Review of nanobody mutations against a fungal 1-acyldihydroxyacetone phosphate reductase

The target was an NADPH-dependent 1-acyldihydroxyacetone phosphate reductase from Agaricomycetes, possibly only one domain of it. Enzymes of this kind use NADPH to make lysophosphatidic acid, a lipid precursor. The binder was a nanobody, which meets its target mainly through three loops, CDR1, CDR2 and CDR3.

Target sequence: MVTSPKVVLITGCSKGGIGFSLCEEFASQGCKVYATARKLESMEGFAHENIEQLKLDVTSDEDVHEVISTVIEREGRIDVVVNNAGAACMGPLIDISMDDIRRTYETNTFSIIRMAKAIIPYMAARKSGTIVNIGSVVGETPTPWSGVYASTKSAWSSSVRAL

Starting nanobody: QVKLEESGGGLVQAGGSLRLSCAASGSTDNIFKMGWFRQAPGKEREFVADIFVLTDYTYYADSVKGRFTIYRDNYKNTVYLQMNSLKPEDTAVYYCNARLMGGGKQYWGQGTQVTVSS

Backbone model:
């Protein structure tokens, strides 16, 4: 009996980052990987054929639903979602604009909720699925210049497992 | 294996309204997205609107935003397109489309004519 490979969707997969490395690792384990980033050209150089690349702005409801539509249409399932996209907002808190703070929250915190709301119905229908939220050591051990970044990562603390 | 049946087309004056219906039958369990496309004589088929079955998220072509509303009735596997403030350029055959989970499969209806007179 041949089983279909697990389908993994990963955000924030630009070369040089953790997301890119996670794509390579999941692919090496036989998974079908959908690597996503805001710019397709930032994801050049994957070594595995089982990595597909899609453009995704995690702050856009439209983009999130279109990416999910693409994966569901092709594969019929999404088994694992890795929320890795993040934005840094560095500097003393008094110097950071409210717009920068909102952008960091949109990317690091609200995007996880947006992705979950779009994906969980499909995982629930199959009674199977895993959502992994990548945290940062900075979020657990705040420093003076990383306070906004740390607060956005600390605002969530769980992997959501669809039943 | 999926059959789509459109209805509700017709002739209407500019500024008027019509509601299109598309009923899906057959093996409908794997439909994840339904929508409408249209094709005017001599033009390519173009996207109008779609709706995601499990989330009810909707998406519209720019040319119809604010005038058209897509919605569905889970109870009857039916999708509707409410078309308001119709313009002569909305004149086309409107096709229902259903997209299925996995394999890239999709189905089309036979189309229903909408004619908007000026």
């Amino acid at each position: 009996m041949v089983t279909s490979p697990k389908v993994v969707l990963i955000t924030g997969c630009s070369k040089g980052g953790i997301g890119f490395s996670l794509c390579e690792e999941f692919a090496s384990q036989g998974c079908k990987v959908y690597a996503t980033a805001r710019k397709l050209e930032s994801m050049e150089g994957f070594a595995h054929e089982n990595i597909e690349q899609l453009k995704l702005d995690v702050t856009s409801d439209e983009d999130v639903h279109e990416v999910i539509s693409t994966v569901i249409e092709r594969e019929g399932r999404i088994d694992v979602v890795v929320n890795n996209a993040g934005a840094a907002c560095m500097g003393p808190l008094i110097d950071i604009s409210m717009d920068d703070i909102r952008r960091t929250y949109e990317t690091n915190t609200f995007s996880i909720i947006r992705m979950a709301k779009a994906i969980i119905p499909y995982m629930a229908a199959r009674k199977s699925g895993t959502i992994v939220n990548i945290g940062s050591v900075v979020g657990e051990t705040p420093t003076p210049w990383s306070g906004v970044y740390a607060s956005t990562k600390s605002a969530w603390s769980s992997s959501v497992r669809a039943l | 294996q999926v059959k789509l049946e459109e209805s509700g087309g017709g002739l209407v004056q500019a500024g008027g309204s019509l509601r299109l219906s598309c009923a899906a039958s057959g093996s409908t369990d794997n439909i994840f997205k339904m929508g409408w496309f249209r094709q005017a004589p001599g033009k390519e088929r173009e996207f109008v609107a779609d709706i995601f079955v499990l989330t009810d998220y909707t998406y519209y072509a720019d040319s119809v935003k604010g005038r058209f509303t897509i919605y569905r009735d889970n109870y009857k596997n039916t999708v509707y397109l409410q078309m308001n403030s119709l313009k002569p350029e909305d004149t086309a055959v409107y096709y229902c489309n259903a997209r299925l989970m996995g394999g890239g499969k999709q189905y089309w209806g036979q189309g229903t004519q909408v004619t908007v007179s000026s």

Both chains are numbered sequentially as shown, not by an antibody scheme. Nothing here was tested at the bench: the structures, and every effect on binding, are a model's predictions.

The site lay mostly on target helices. One part held D61, E62, H65, E66 and S69; the next held I72, E73, R74 and E75, with G76 in a loop; a third held K117, A118, P121, Y122 and A125. It was rich in acidic side chains, with greasy patches at I72, P121 and Y122.

In the starting model, CDR1 placed F32 against S69, I72 and E73, while K33 hydrogen-bonded to S69. In CDR2, F52 lay on H65 and S69, L54 and T55 met P121, and Y57 and Y59 faced the D61 to H65 stretch. In CDR3, R99 formed a salt bridge with E73, M101 sat on I72 and Y122, and the backbones of G102, G103 and G104 bonded to the target backbone around E73.

1. The first trial made the mutation Y57G in CDR2. Per the model, binding moved sharply downward relative to the running best, here the starting design, which was kept. Y57 had rested on D61, E62 and H65; G57 held no steady contact with the target. D50 and Y59 picked up new contacts with H65, and Y59 also reached D61, but these did not make up the loss. Glycine has no side chain to fill the space, which probably explains the drop.

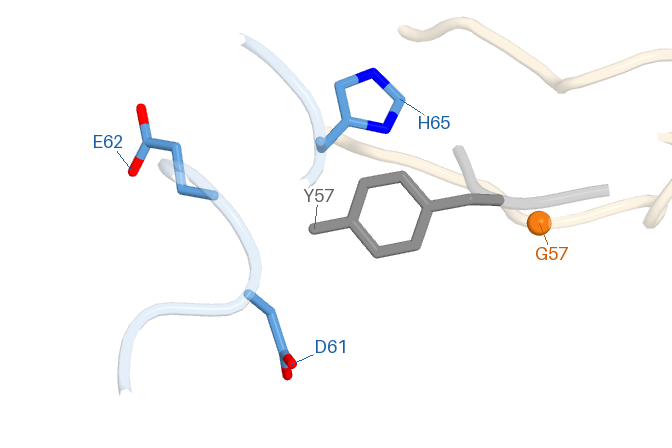
Close-up of Y57G, with the old side chain in gray, the new residue in orange and target residues D61, E62 and H65 in blue. Each close-up shows one of several predicted models, with close polar atoms joined by dashes; the text counts only contacts that most of the models share.

2. The second trial made Y57H at the same position. The predicted change in binding was a decrease, so the running best kept Y57. H57 still packed on H65 but no longer on D61 or E62. The smaller histidine ring probably covered too little of this patch.

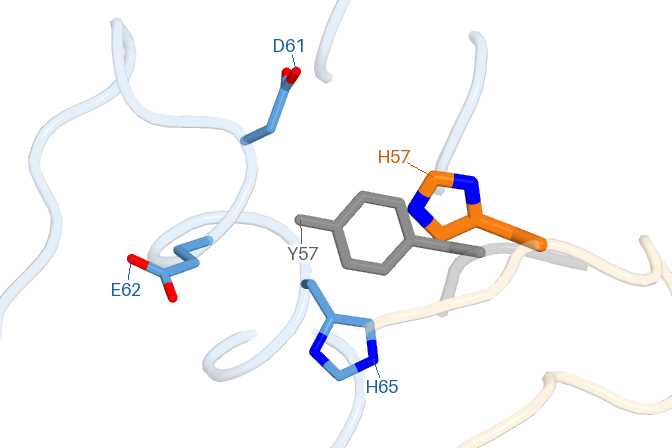
Close-up of Y57H beside target residues D61, E62 and H65.

3. The third trial made Y59W, near the end of CDR2. The mutation is predicted to impair binding, and by a large margin; Y59 stayed. Y59 had packed on the target's E62, whereas the model could not place W59 reliably. The contacts therefore do not explain the result, though tryptophan's extra bulk may have been hard to accommodate.

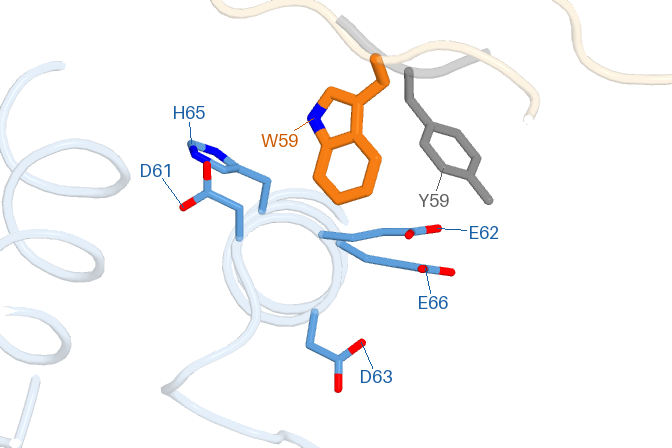
Close-up of Y59W beside target residues D61, E62, D63, H65 and E66.

4. The fourth trial made G103K in CDR3. Per the model, binding moved downward relative to the running best, and the mutation was dropped. The backbone of G103 had bonded to the backbones of E73 and R74; that of K103 kept only the bond to E73. Y57 also lost its packing on E62. These two losses may account for the decline, since the lysine side chain brought no recorded contact in return.

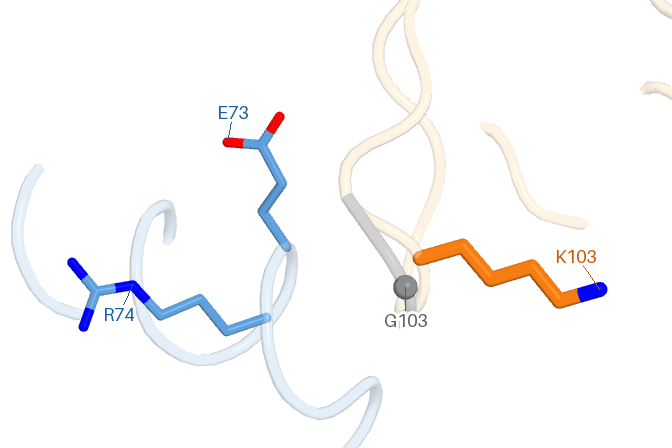
Close-up of G103K beside target residues E73 and R74.

5. The fifth trial made G103P. The predicted change in binding was a large decrease, and G103 remained in the running best. The model gave no dependable position for P103, so neither backbone bond, to E73 or to R74, could be counted on. Proline's ring stiffens the backbone, which probably suits a position that works through its backbone poorly.

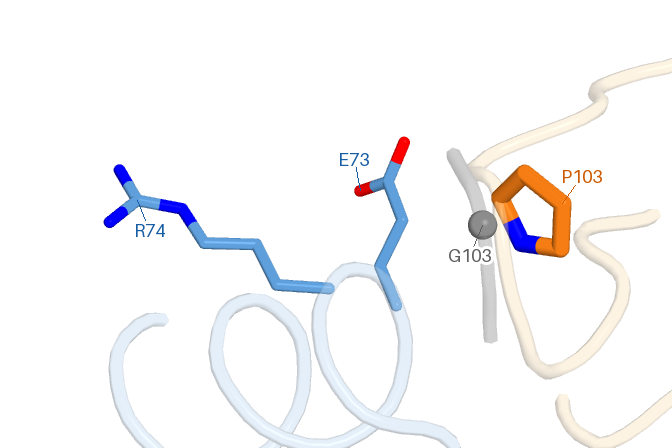
Close-up of G103P beside target residues E73 and R74.

6. The sixth trial made F52N in CDR2. The mutation is predicted to improve binding, and it was carried forward as the new running best. F52 had packed on H65 and S69; N52 instead hydrogen-bonded to the target's Y122. F32 gained packing on Y122, while L54 lost P121, Y57 lost E62 and M101 lost Y122. With contacts moving both ways, the likeliest reason is that a small polar side chain suited this spot better than a large greasy one.

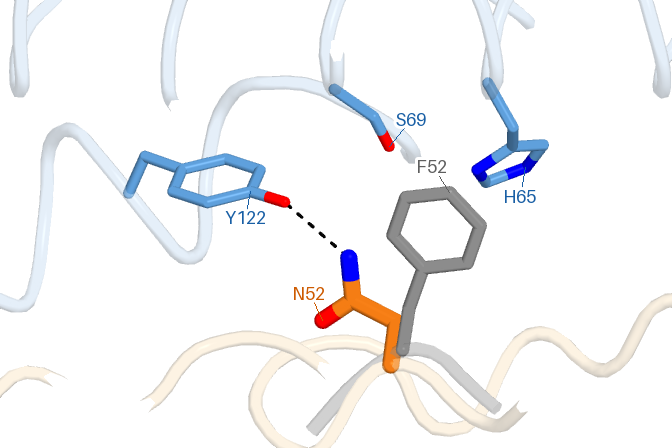
Close-up of F52N beside target residues H65, S69 and Y122.

7. The seventh trial made Y59N on the design carrying N52. Per the model, binding moved neither up nor down relative to the running best, so Y59 was retained. Y59 had packed on E62, and N59 only grazed it. That contact was probably worth little by itself.

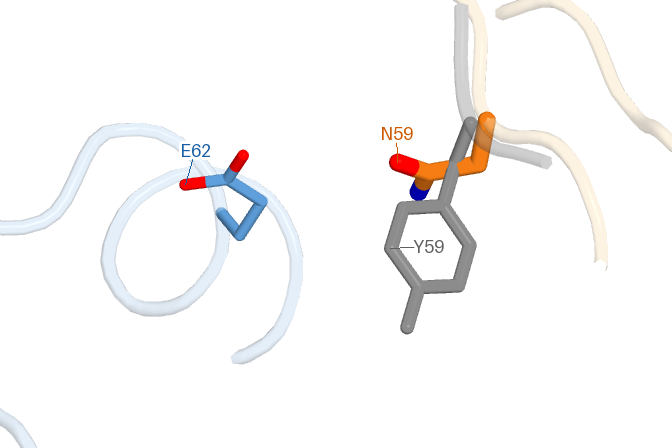
Close-up of Y59N beside target residue E62.

8. The eighth trial made R99Y in CDR3. The predicted change in binding was a large decrease, and R99 stayed. R99 had formed a salt bridge with the target's E73; Y99 packed on E73 without one. K33 took up a salt bridge to E73, and Y57 regained E62, but M101 lost I72 and the backbone of G102 swapped its bonds to I72 and E73 for one to G76. Losing the positive charge beside an acidic residue probably mattered, though the surrounding loop contacts changed too.

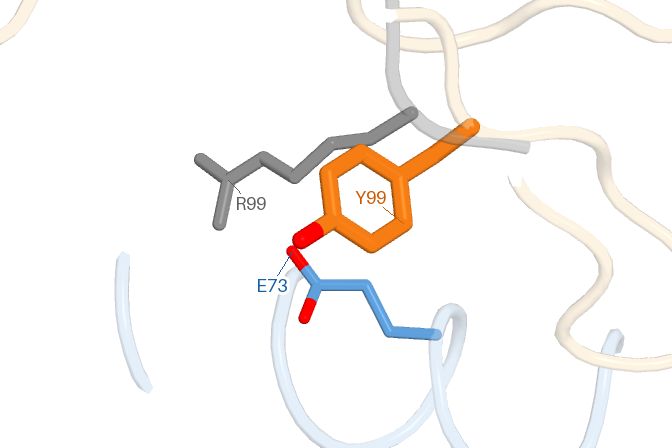
Close-up of R99Y beside target residue E73.

9. The ninth trial made N52R. The mutation is predicted to impair binding, so N52 was kept. N52 had hydrogen-bonded to Y122; R52 bonded to S69 instead, and K33 lost its own bond to S69. L54 regained packing on P121, and R99 packed on E73, without rescuing the prediction. The longer side chain may simply have displaced K33 from S69.

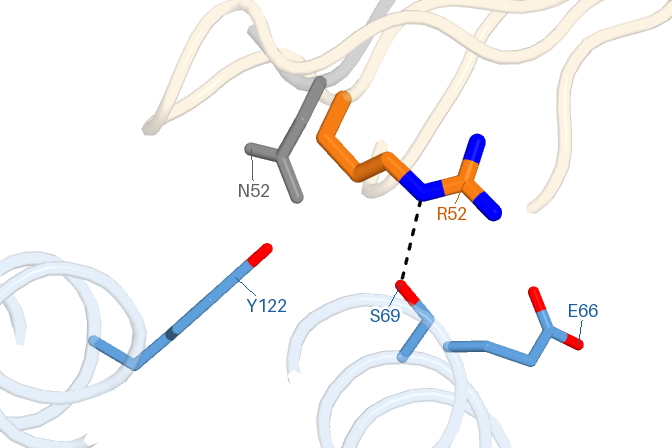
Close-up of N52R beside target residues E66, S69 and Y122.

10. The tenth trial made Y59R. Per the model, binding moved upward relative to the running best, and R59 joined N52 in the new one. Y59 had packed only on E62; R59 packed on both E62 and E66 and formed a salt bridge with E66. A long, positively charged side chain probably suited this acidic stretch.

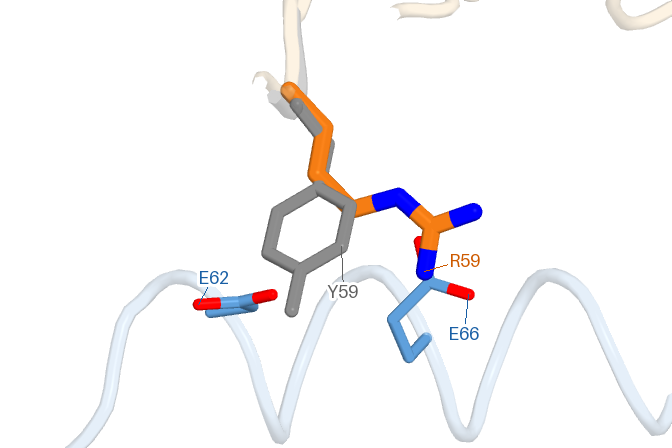
Close-up of Y59R beside target residues E62 and E66.

11. The eleventh trial made L100G in CDR3. The predicted change in binding was none, and L100 was retained. L100 had made only marginal contact with I72 and E73, and G100 made only marginal contact with E73. With so little at stake in the contacts, a flat result was unsurprising.

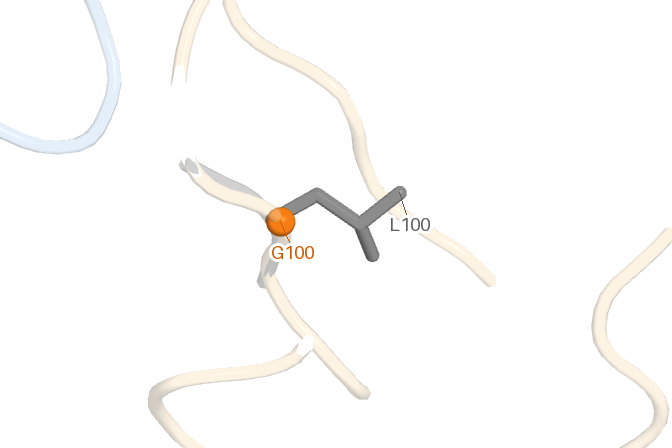
Close-up of L100G, where no target residue is close enough to be drawn.

12. The twelfth trial made M101Y. The mutation is predicted to impair binding severely, and M101 stayed in the running best. Both M101 and Y101 packed on the target's I72, so the direct contact was not the difference. Around it, K33 lost a salt bridge with E66, and backbone bonds from G103 to R74 and from G104 to E73 disappeared. The bulkier, more rigid tyrosine may have disturbed its neighbors.

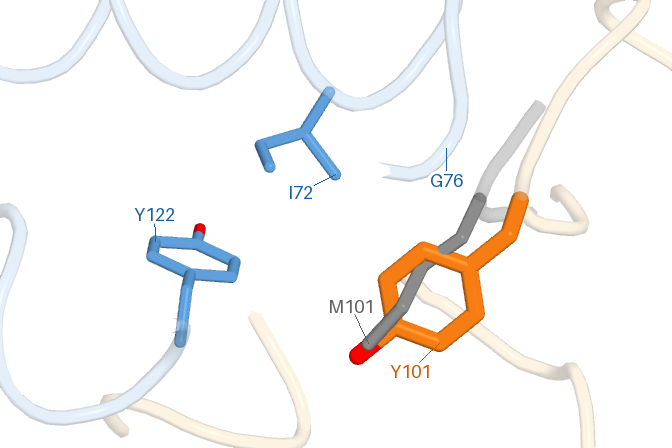
Close-up of M101Y beside target residues I72, G76 and Y122.

13. The thirteenth trial made G102N. Per the model, binding moved downward relative to the running best, which kept G102. N102 preserved the backbone bonds to I72 and E73 and added packing on E75 and G76. However, the backbone of G103 lost its bond to R74, and Q106 lost a hydrogen bond to E73. Those losses may have outweighed the added packing.

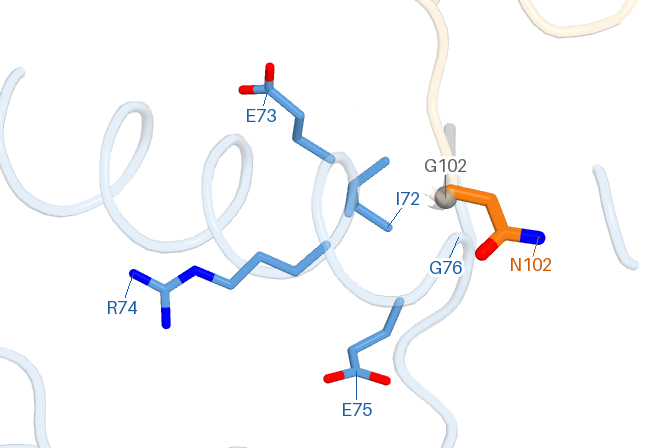
Close-up of G102N beside target residues I72, E73, R74, E75 and G76.

14. The fourteenth trial made L100V. The predicted change in binding was none, so L100 was kept. V100, like L100, touched I72 and E73 only marginally. R99 gained a salt bridge with E66 and Q106 packed on E73, yet the prediction did not shift; the contacts do not say why.

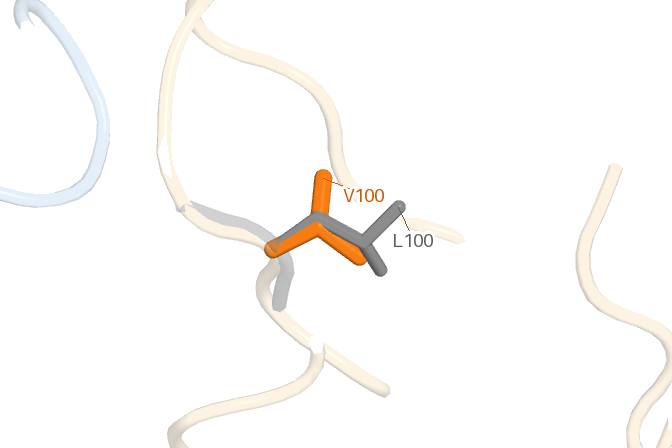
Close-up of L100V, where no target residue is close enough to be drawn.

15. The fifteenth trial made N52Y. The mutation is predicted to impair binding by a large margin, and N52 remained. Y52 packed on H65 and S69, giving up the hydrogen bond from N52 to Y122. K33 lost both its salt bridge with E66 and its bond to S69, and R59 lost its packing on E66. A large aromatic ring here probably crowded out these neighboring contacts.

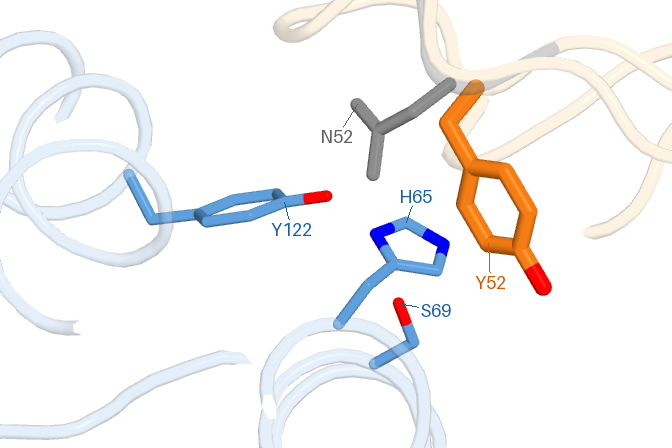
Close-up of N52Y beside target residues H65, S69 and Y122.

16. The sixteenth trial made F32H in CDR1. Per the model, binding moved upward relative to the running best, and H32 was carried forward with N52 and R59. H32 kept the packing of F32 on S69, I72, E73 and Y122 and added hydrogen bonds to E73 and Y122. Y57 also regained E62, while Q106 lost its bond to E73. Histidine is both aromatic and polar, which probably let it do both jobs.

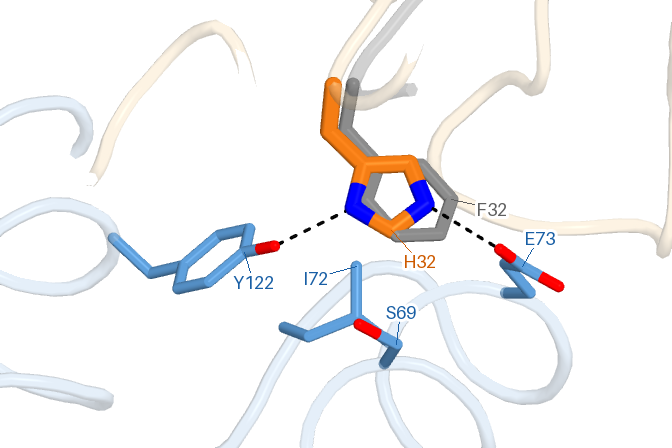
Close-up of F32H beside target residues S69, I72, E73 and Y122.

17. The seventeenth trial made T55F in CDR2. The predicted change in binding was a decrease, and T55 was retained. T55 had packed on P121; F55 reached H65, P121 and Y122. Meanwhile Y57 lost its packing on E62 and its hydrogen bond to the E62 backbone. The larger ring's extra contact probably came at the expense of Y57.

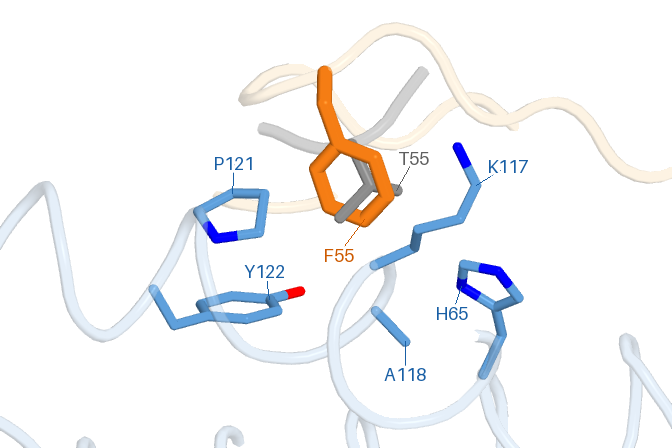
Close-up of T55F beside target residues H65, K117, A118, P121 and Y122.

18. The eighteenth trial made G103R. The mutation is predicted to make no difference to binding, so G103 stayed. In this running best, the G103 backbone bonded only to E73, and R103 kept that bond. The arginine side chain added no recorded contact, which fits the flat result.

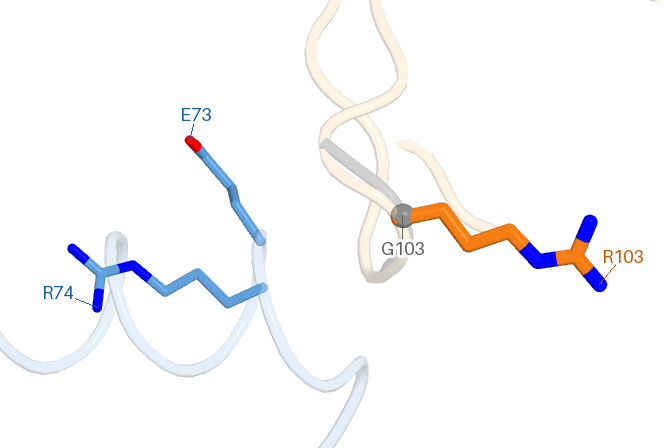
Close-up of G103R beside target residues E73 and R74.

The overall best was therefore the design from trial 16, carrying F52N, Y59R and F32H. It was predicted to bind far better than the starting nanobody, and the model was confident of its interface.

Final nanobody: QVKLEESGGGLVQAGGSLRLSCAASGSTDNIHKMGWFRQAPGKEREFVADINVLTDYTRYADSVKGRFTIYRDNYKNTVYLQMNSLKPEDTAVYYCNARLMGGGKQYWGQGTQVTVSS

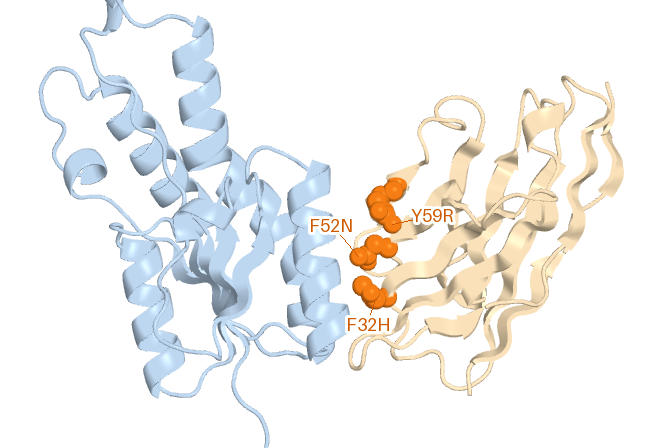
The whole final complex, with the target in pale blue, the binder in pale orange and the side chains that differ from the start as orange spheres.

What the predictions favor at this site is positive charge facing its acidic helices, with polar and aromatic groups fitted between. R59 met E66, and R99 met E73; replacing R99 with tyrosine was costly, although other contacts moved as well. K33 also bridged to E66, but was never varied, so its worth is inferred.

Position 32 favored an aromatic ring that can also hydrogen-bond, and histidine did better than phenylalanine. Position 52 favored small, polar asparagine over phenylalanine, arginine and tyrosine. Position 57 favored the full tyrosine over histidine or glycine, covering D61, E62 and H65. M101 was better left as methionine than changed to tyrosine, and T55 better left small than changed to phenylalanine.

In CDR3, the backbone bonds around E73 and I72 deserve protection. At position 102, glycine did better than asparagine. At position 103, proline was the change to avoid; lysine was worse in an early background and arginine neutral in a later one, so charge there remains unsettled. Position 100 tolerated glycine and valine, which suggests little to gain from similar swaps. The broader caution is against large aromatic rings at 52, 55, 59 or 101: even where a new ring touched more of the target, neighboring contacts were often lost.